Substitutions in a minibinder directed at a Rhizobium VapC toxin

The target was a type II toxin-antitoxin system VapC family toxin from Rhizobium.

Target sequence: MKILLDTPVLLWVAADSVELDEPARRLILDDGNDLYFSAASIWEIGLRGASSFDGPPVDVRMLRRGLLDAGYREVPLRSEHAMAVGDFEDLPVDSFARLLLAQARYEGLLLMTAKPGLIAQKAGILPI

Starting minibinder sequence: MSEFSEESKKYIRRLARELNGFYSPPFFGLLLFFLFRYAKKNGYKNVEELLSNREDVKKVLKKFRRRMEEAAA

Folding the sequences together gives this model.
Amino acid sequence: MKILLDTPVLLWVAADSVELDEPARRLILDDGNDLYFSAASIWEIGLRGASSFDGPPVDVRMLRRGLLDAGYREVPLRSEHAMAVGDFEDLPVDSFARLLLAQARYEGLLLMTAKPGLIAQKAGILPI
Amino acid sequence: MSEFSEESKKYIRRLARELNGFYSPPFFGLLLFFLFRYAKKNGYKNVEELLSNREDVKKVLKKFRRRMEEAAA
Repeated sequence: MKILLDTPVLLWVAADSVELDEPARRLILDDGNDLYFSAASIWEIGLRGASSFDGPPVDVRMLRRGLLDAGYREVPLRSEHAMAVGDFEDLPVDSFARLLLAQARYEGLLLMTAKPGLIAQKAGILPI
Repeated sequence: MSEFSEESKKYIRRLARELNGFYSPPFFGLLLFFLFRYAKKNGYKNVEELLSNREDVKKVLKKFRRRMEEAAA
């Protein structure tokens, strides 16, 4: 599977957080899966701070380097992603979550998320 | 296939602190992935086999620290 992690999940994985449940850990450790992170998540963390996700301060340069070295693939932000956000304007989720969903749909990735508003979508979602 | 045991995680945390005074809780999961990939690339049967080779573990920990510090420079 090709799996895009949303921003909270990305931070949980980076820290080996207990918030990451056992089924999600198995998917992430399975080398048959391709793991992705978005440049939009790097921006969200840099803009809002990791404390917005109940985490300690995080240097986004270190985070990005560690993810790439761990074998994660980066999804750059493209205009096609931004244009696709309009398909999700009615979802009860924040703008960053809508953008990540739009990126996942456009790029053919499964979005791993714990956000109830995204889980309700079902299609293309890996709920955790 | 099993994850790192809690004993293995405790051992890795101790080595990371002792080796260079480096300990980074927000990136500990990425360190575990880095070790896991090293074990696979270097012909270890599993991570536990890698962890029994103290010299290789030290090498991986030092490389991880260096790459993280260089990224932040």

All structures were predicted, and the binding outcomes were computed from them rather than measured.

1. R67K, made in the starting design as the initial reference, gave much weaker predicted binding. In binder helix 4, R67 had formed a salt bridge with target D69 and lain against target R65 despite their shared charge. Lysine kept the charge but lacked the flat guanidinium group, whose shape may have suited this spot. The variant could not be placed reliably on the target, leaving that explanation uncertain, and was discarded.

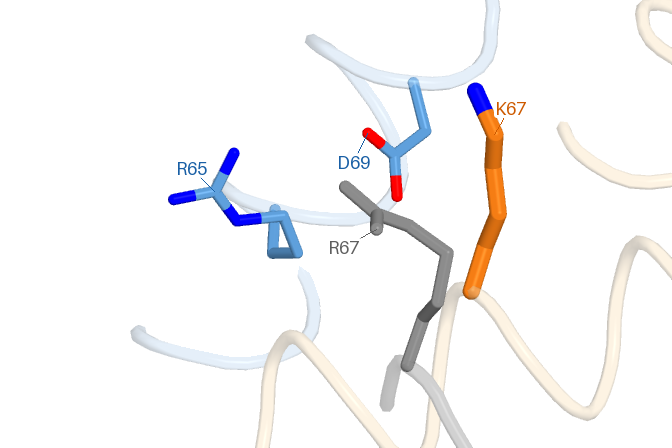
R67K beside target R65 and D69, with the old side chain in gray, the new one in orange and target residues in blue. Only one of the repeated predictions is pictured each time, with dashes for its possible hydrogen bonds; the description keeps to bonds found in a majority of the models.

2. L30I underperformed the reference in silico by a wide margin. Like leucine, isoleucine at this helix 2 position made a backbone hydrogen bond with target A14 and packed against target A14, G66 and L67. Nearby, however, binder P26 lost its backbone hydrogen bond to target A15 and its contact with target V58, amid other gains and losses. Branching closer to the backbone may have shifted how the helix and preceding loop sat.

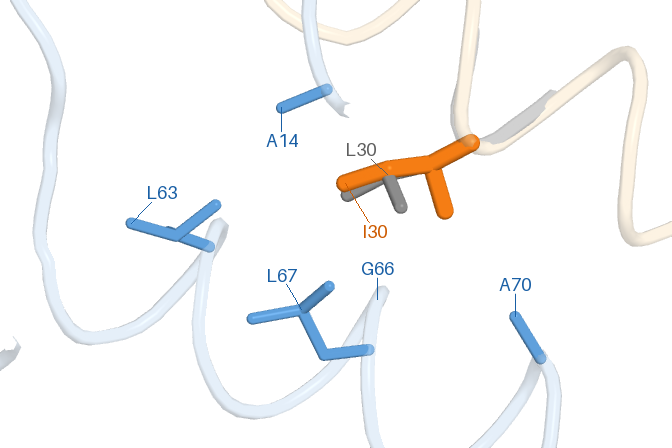
L30I among target A14, L63, G66, L67 and A70.

3. The predicted effect of K40N was strongly negative. Binder K40, in helix 2, had rested against target D31 and formed a salt bridge with it. Asparagine, shorter and neutral, probably could not replace that pairing, although no dependable model of the complex emerged to show its contacts.

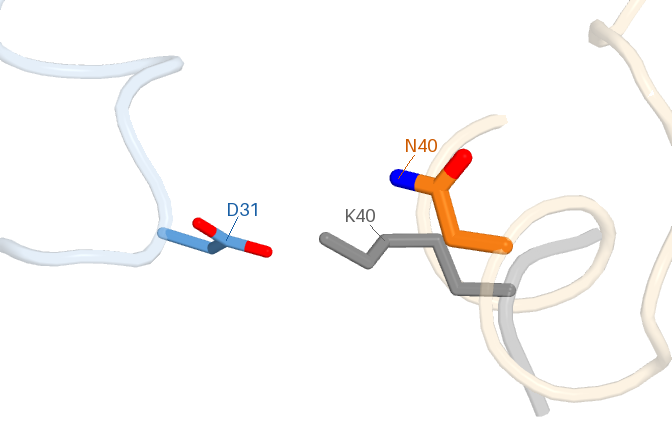
K40N near target D31, with the variant laid onto the reference pose.

4. With G29F+F33L+E69V, predicted binding was greatly reduced, and the binder's position became uncertain. In helix 2, G29 had shared a backbone hydrogen bond with target A14, and F33 had covered target V13, I28, L29 and A70. Binder E69, in helix 4, had only grazed target M62. A ring in place of glycine may have obstructed the close approach of the backbones, but the three effects could not be separated.

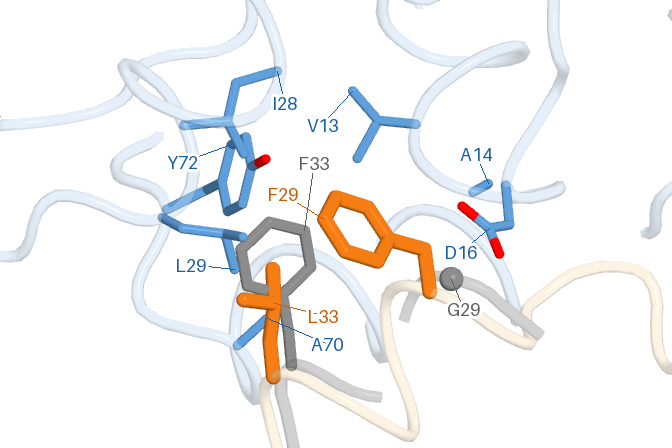
G29F and F33L with target V13, A14, D16, I28, L29, A70 and Y72.

5. E3A+G29L+F33L also made predicted binding much weaker and yielded no trustworthy arrangement of the two chains. Binder E3, in the N-terminal loop, had touched target L29 and sat near the like charge of target E22. Any benefit from removing that repulsion was evidently outweighed. This variant and the previous one shared both F33L and a bulky replacement for G29, so either feature could have been responsible.

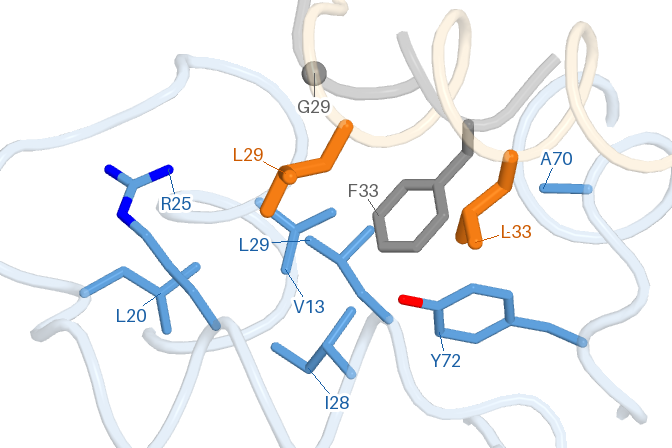
F33L and G29L with target V13, L20, R25, I28, L29, A70 and Y72.

6. E3Y+F28I+L30F had a large negative predicted effect. Binder F28 and L30, at the beginning of helix 2, had both hydrogen-bonded to the backbone of target A14, while binder E3 had contacted target L29. Phenylalanine may have been too large for the leucine site beside target G66 and L67. With three substitutions and no reliable pose, the cause remained open, and the starting design stayed the reference.

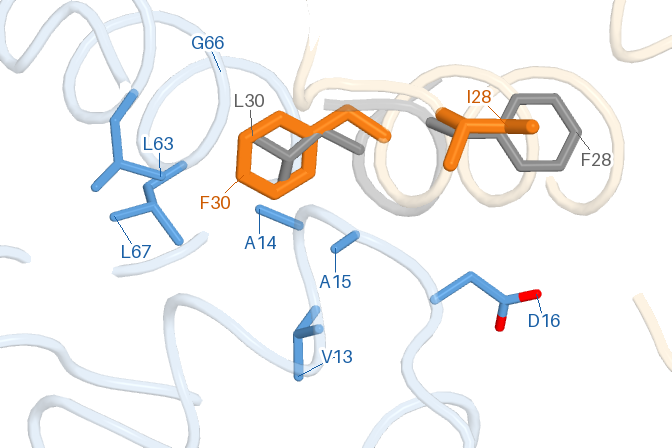
L30F and F28I near target V13, A14, A15, D16, L63, G66 and L67.

7. F33Q improved predicted binding. The phenylalanine had made nonpolar contacts with target V13, I28, L29 and A70. Glutamine kept the contact with I28 and both packed against and hydrogen-bonded to target Y72. Elsewhere, binder M1 gained contact with target D16, and binder F36 with target L29. A flexible, neutral amide plausibly suited a site where a polar partner bordered hydrophobic surface. F33Q was carried forward in the new reference.

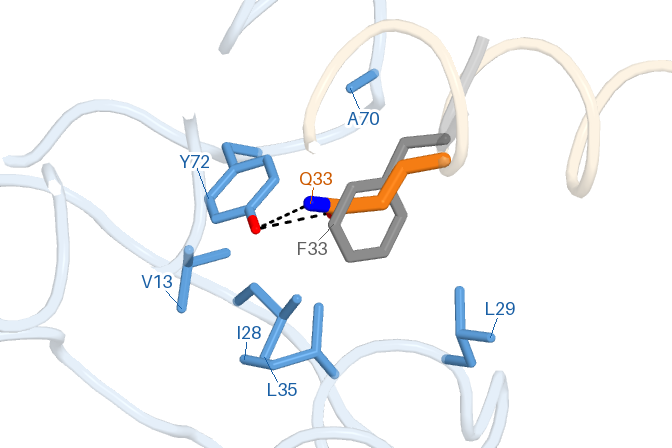
F33Q among target V13, I28, L29, L35, A70 and Y72.

8. After Q33E, predicted binding was far weaker than that of the new reference, and the complex could not be modelled with confidence. Glutamate is nearly the same shape as glutamine, but it is charged and its side chain cannot ordinarily donate a hydrogen bond. Placing a charge against target I28, or altering the bond to target Y72, could have accounted for the loss. Q33 was retained.

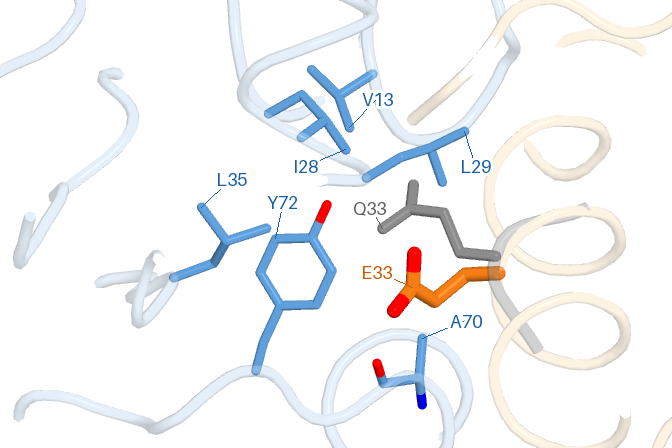
Q33E laid onto the reference pose, near target V13, I28, L29, L35, A70 and Y72.

9. S2Y+R67Y+A72W greatly underperformed in silico. Binder Y2 packed against target R26, which serine had scarcely reached. In helix 4, Y67 still touched target D69 but lost the salt bridge and the contact with target R65. Binder W72 lay against target D59 and R61, giving up alanine's backbone hydrogen bond to R61 and its contact with target M62. Aromatic packing apparently did not make up for the lost polar interactions, though no substitution was isolated.

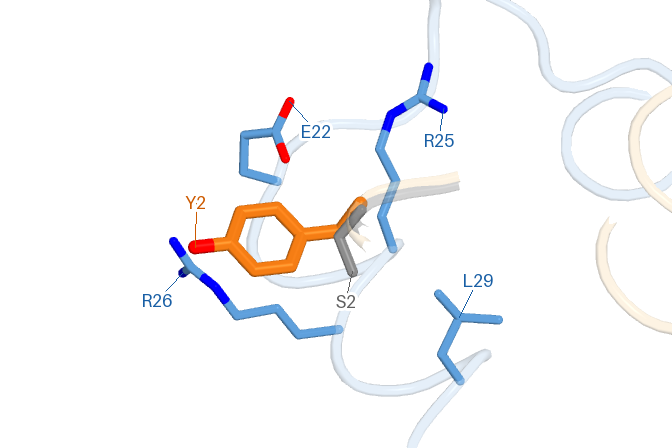
S2Y beside target E22, R25, R26 and L29.

10. A16V left predicted binding essentially unchanged. Neither alanine nor valine at this helix 1 position made a persistent contact with the target, which probably explained the tolerance. A new contact between binder F64 and target G66 brought no evident advantage, and the substitution was not kept.

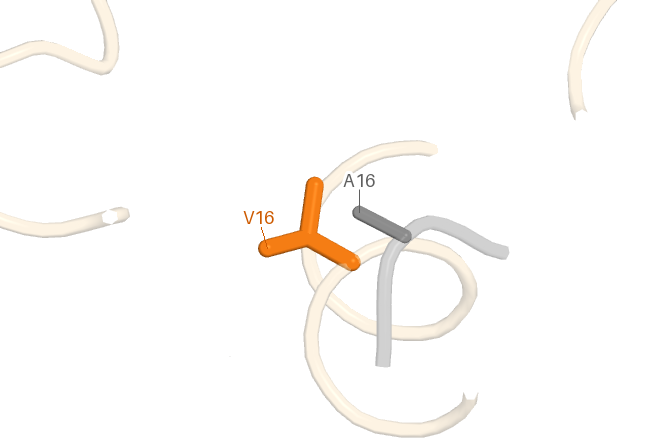
A16V, with no target residue close enough to be drawn.

11. Predicted binding was reduced by S2E+L32N+R67K. Binder position 2 remained marginal, and N32 in helix 2 only brushed target D16, against which leucine had packed. K67 preserved arginine's contacts here, including the salt bridge to target D69. Among other shifts, binder Q33 lost contact with target I28, while binder E3 gained a salt bridge to target R25. Variant 1 made R67K a plausible contributor, but the contacts at that position did not explain the decline.

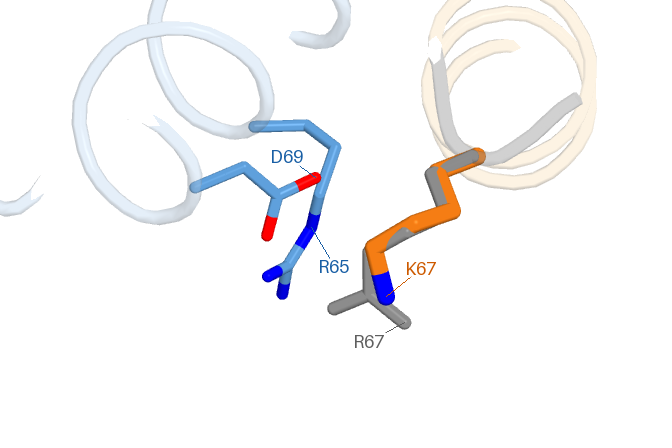
R67K beside target R65 and D69.

12. The predicted effect of F36V was roughly neutral. Binder F36, in helix 2, had leaned on target L29, whereas the smaller valine made no lasting contact. Binder M1 and L32 also lost their packing on the target, and binder M68 gained a contact with target R65. The lost contacts therefore seemed to contribute little. The reference kept F36.

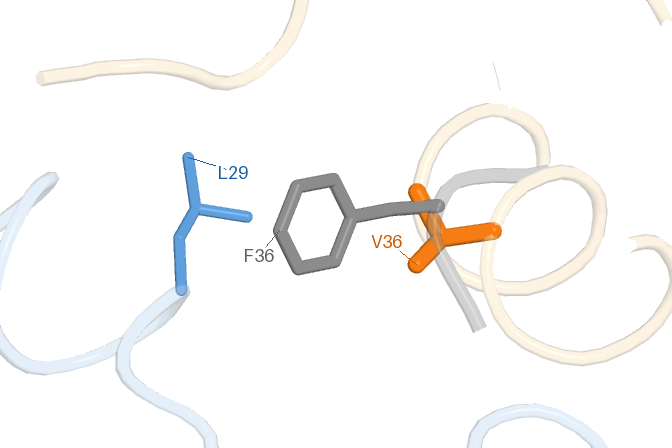
F36V near target L29.

13. M1D performed about as well as the reference in silico and was not adopted. The methionine had touched target D16 and L29 and made a backbone hydrogen bond to D16, while aspartate only skimmed target E22 and R26. That these interactions could be surrendered suggested that the binder's first residue bore little of the interface.

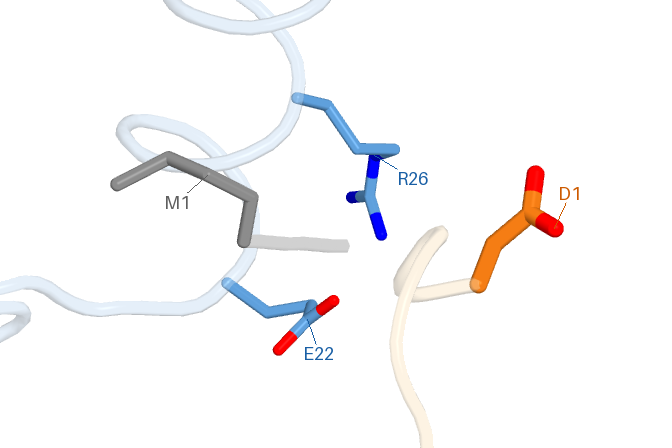
M1D near target E22 and R26, with the old binder laid onto the new pose.

14. L30E sharply reduced predicted binding, leaving no well-defined placement for the binder. Leucine had occupied the nonpolar surface formed by target A14, G66 and L67. A carboxylate there would probably have had to shed water without gaining a compensating partner. Together with L30I, this pointed to a site sensitive to both shape and polarity.

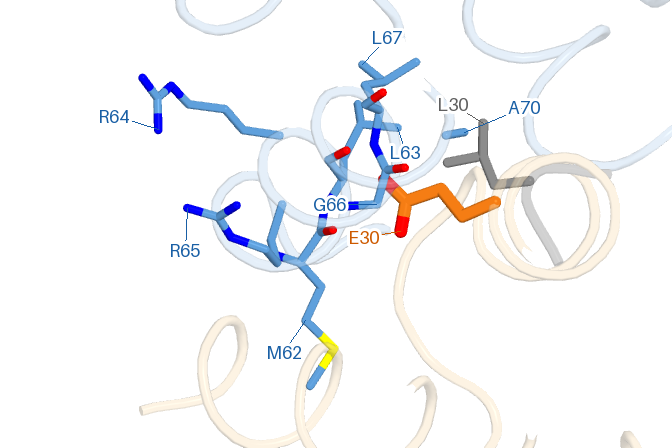
L30E laid onto the reference pose, beside target M62 through L67 and A70.

15. For R67W, predicted binding was weaker. Tryptophan packed against target R65, G66 and D69 and hydrogen-bonded to D69, but it could not form arginine's salt bridge. Broader packing and relief from the like charge of target R65 seemingly did not repay that loss. Since lysine had also fared poorly, arginine's advantage probably lay in charge and geometry together.

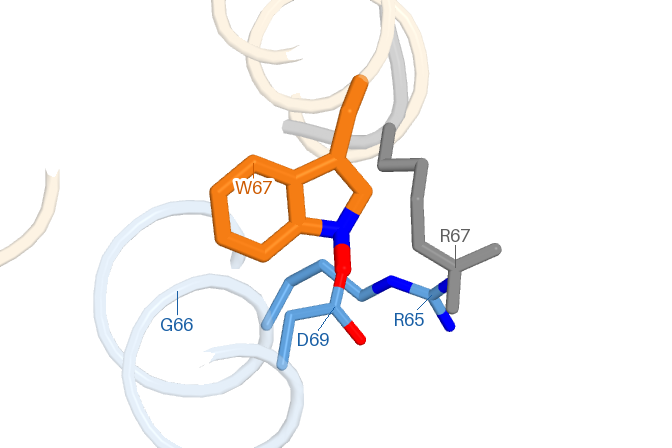
R67W against target R65, G66 and D69.

16. With A72S, predicted binding was about the same. Near the end of helix 4, alanine had touched target M62 and made a backbone hydrogen bond to target R61. Serine kept the M62 contact and bonded to target D59 instead. One polar interaction appeared to replace another of similar worth, and A72 stayed in the reference.

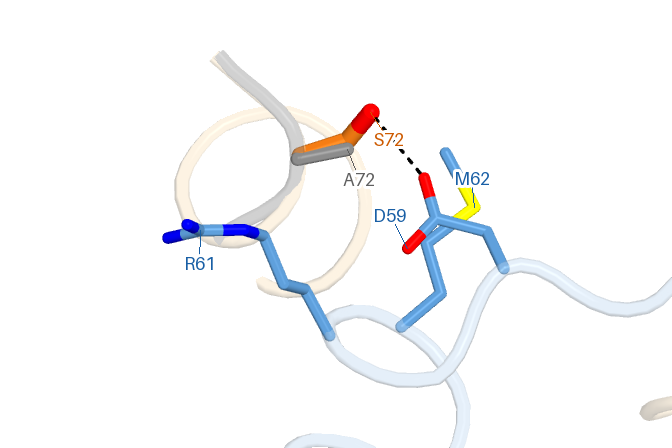
A72S with target D59, R61 and M62.

17. L30A+R67G+E69S was strongly negative in its predicted effect, and no credible pose was obtained. It removed most of the leucine side chain that had met target A14, G66 and L67, along with the arginine that had paired with target D69. Glycine may also have destabilized helix 4. Binder E69 had hardly touched the target, making the other two substitutions the likelier causes, although their shares were unresolved.

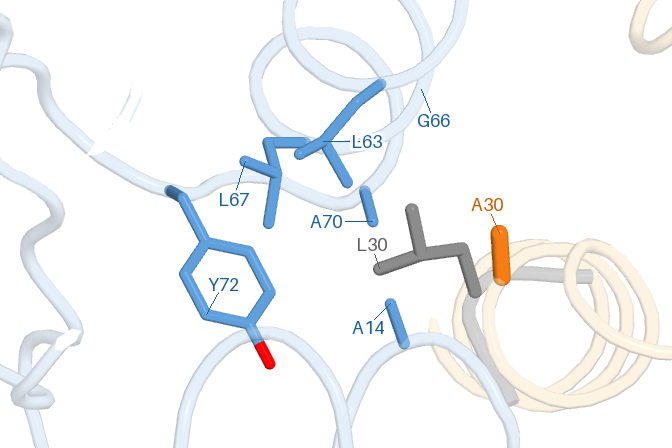
L30A laid onto the reference pose, among target A14, L63, G66, L67, A70 and Y72.

18. K9Y underperformed heavily in silico. From helix 1, lysine had formed a salt bridge with target D16 while lying near the like charge of target R25. Tyrosine packed against both and hydrogen-bonded to D16. The lost charge pair may have mattered, but binder R13 formed its own salt bridge to D16 as the N-terminal contacts rearranged, so the contacts did not readily explain so large a drop.

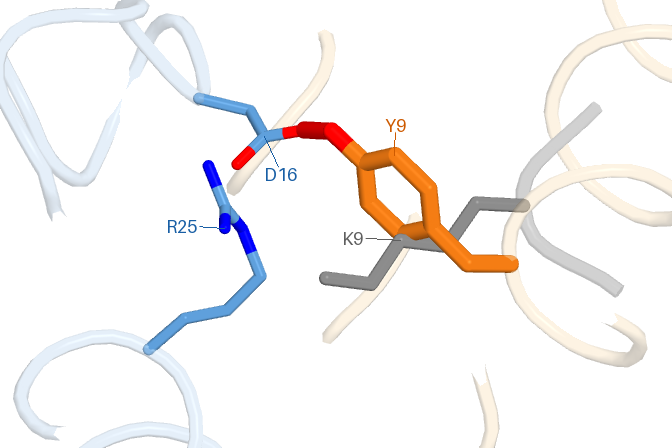
K9Y near target D16 and R25, with the old binder laid onto the new pose.

19. P25F+F27Y+M68L gave stronger predicted binding and was carried forward. In the loop before helix 2, proline had only grazed target A15. F25 instead spread across target L11, A14, A15, P56 and V58 and made a backbone hydrogen bond with target P57. Binder S24 also bonded to the P57 backbone, and binder Y23 reached target M62, while binder M1 and E3 lost packing contacts. Y27 kept phenylalanine's contacts with target V58, M62 and L63, and L68 in helix 4 stayed on M62 while exchanging target G66 for R65. Fuller coverage of the hydrophobic patch by F25 was a plausible explanation, but none of the three substitutions was tested alone.

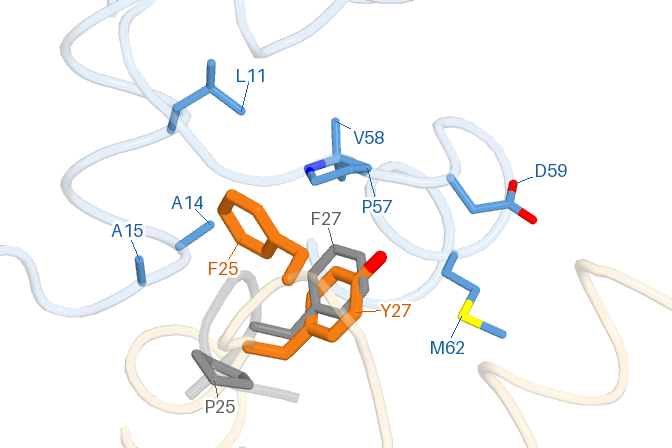
F27Y and P25F with target L11, A14, A15, P57, V58, D59 and M62.

The best design overall carried P25F+F27Y+F33Q+M68L. Its interface was modelled with confidence, and its predicted binding was much stronger than that of the starting design.

Final minibinder sequence: MSEFSEESKKYIRRLARELNGFYSFPYFGLLLQFLFRYAKKNGYKNVEELLSNREDVKKVLKKFRRRLEEAAA

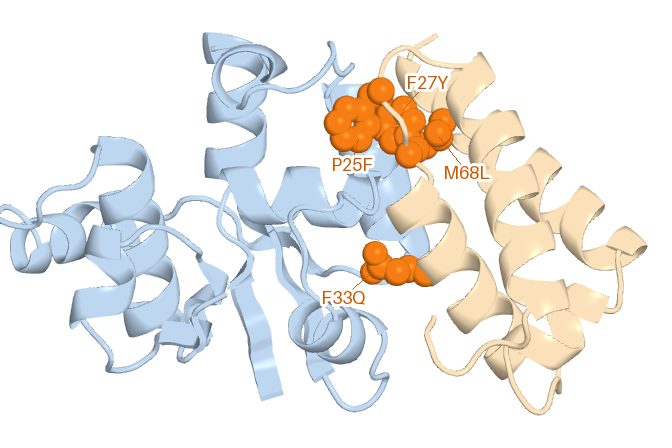
The whole final complex, with the target in pale blue, the binder in pale orange and side chains that differ from the start as orange spheres.

Against this target, the predictions favored a closely fitted nonpolar center flanked by specific polar partners. At the center, binder G29 and L30 bonded to the backbone of target A14, with the leucine side chain seated against target G66 and L67. Isoleucine and glutamate were each strongly disfavored at position 30. Bulky residues at position 29 also looked best avoided, although they were tried only in combinations. In the preceding loop, the favored design placed aromatic residues at positions 25 and 27 over the hydrophobic surface around target L11, V58 and M62, and it paired them with leucine at binder position 68.

Around that center, the predictions preferred neutral glutamine at binder position 33, hydrogen-bonded to target Y72, over phenylalanine and especially over glutamate. They also favored positive side chains facing the target's aspartates: binder K9 with D16, K40 with D31 and R67 with D69. Every variant that removed one of these charges had weaker predicted binding, and at position 67 even lysine was no substitute for arginine. Binder positions 1, 16, 36 and 72 each tolerated the single substitution tested there, and so appeared to offer more freedom.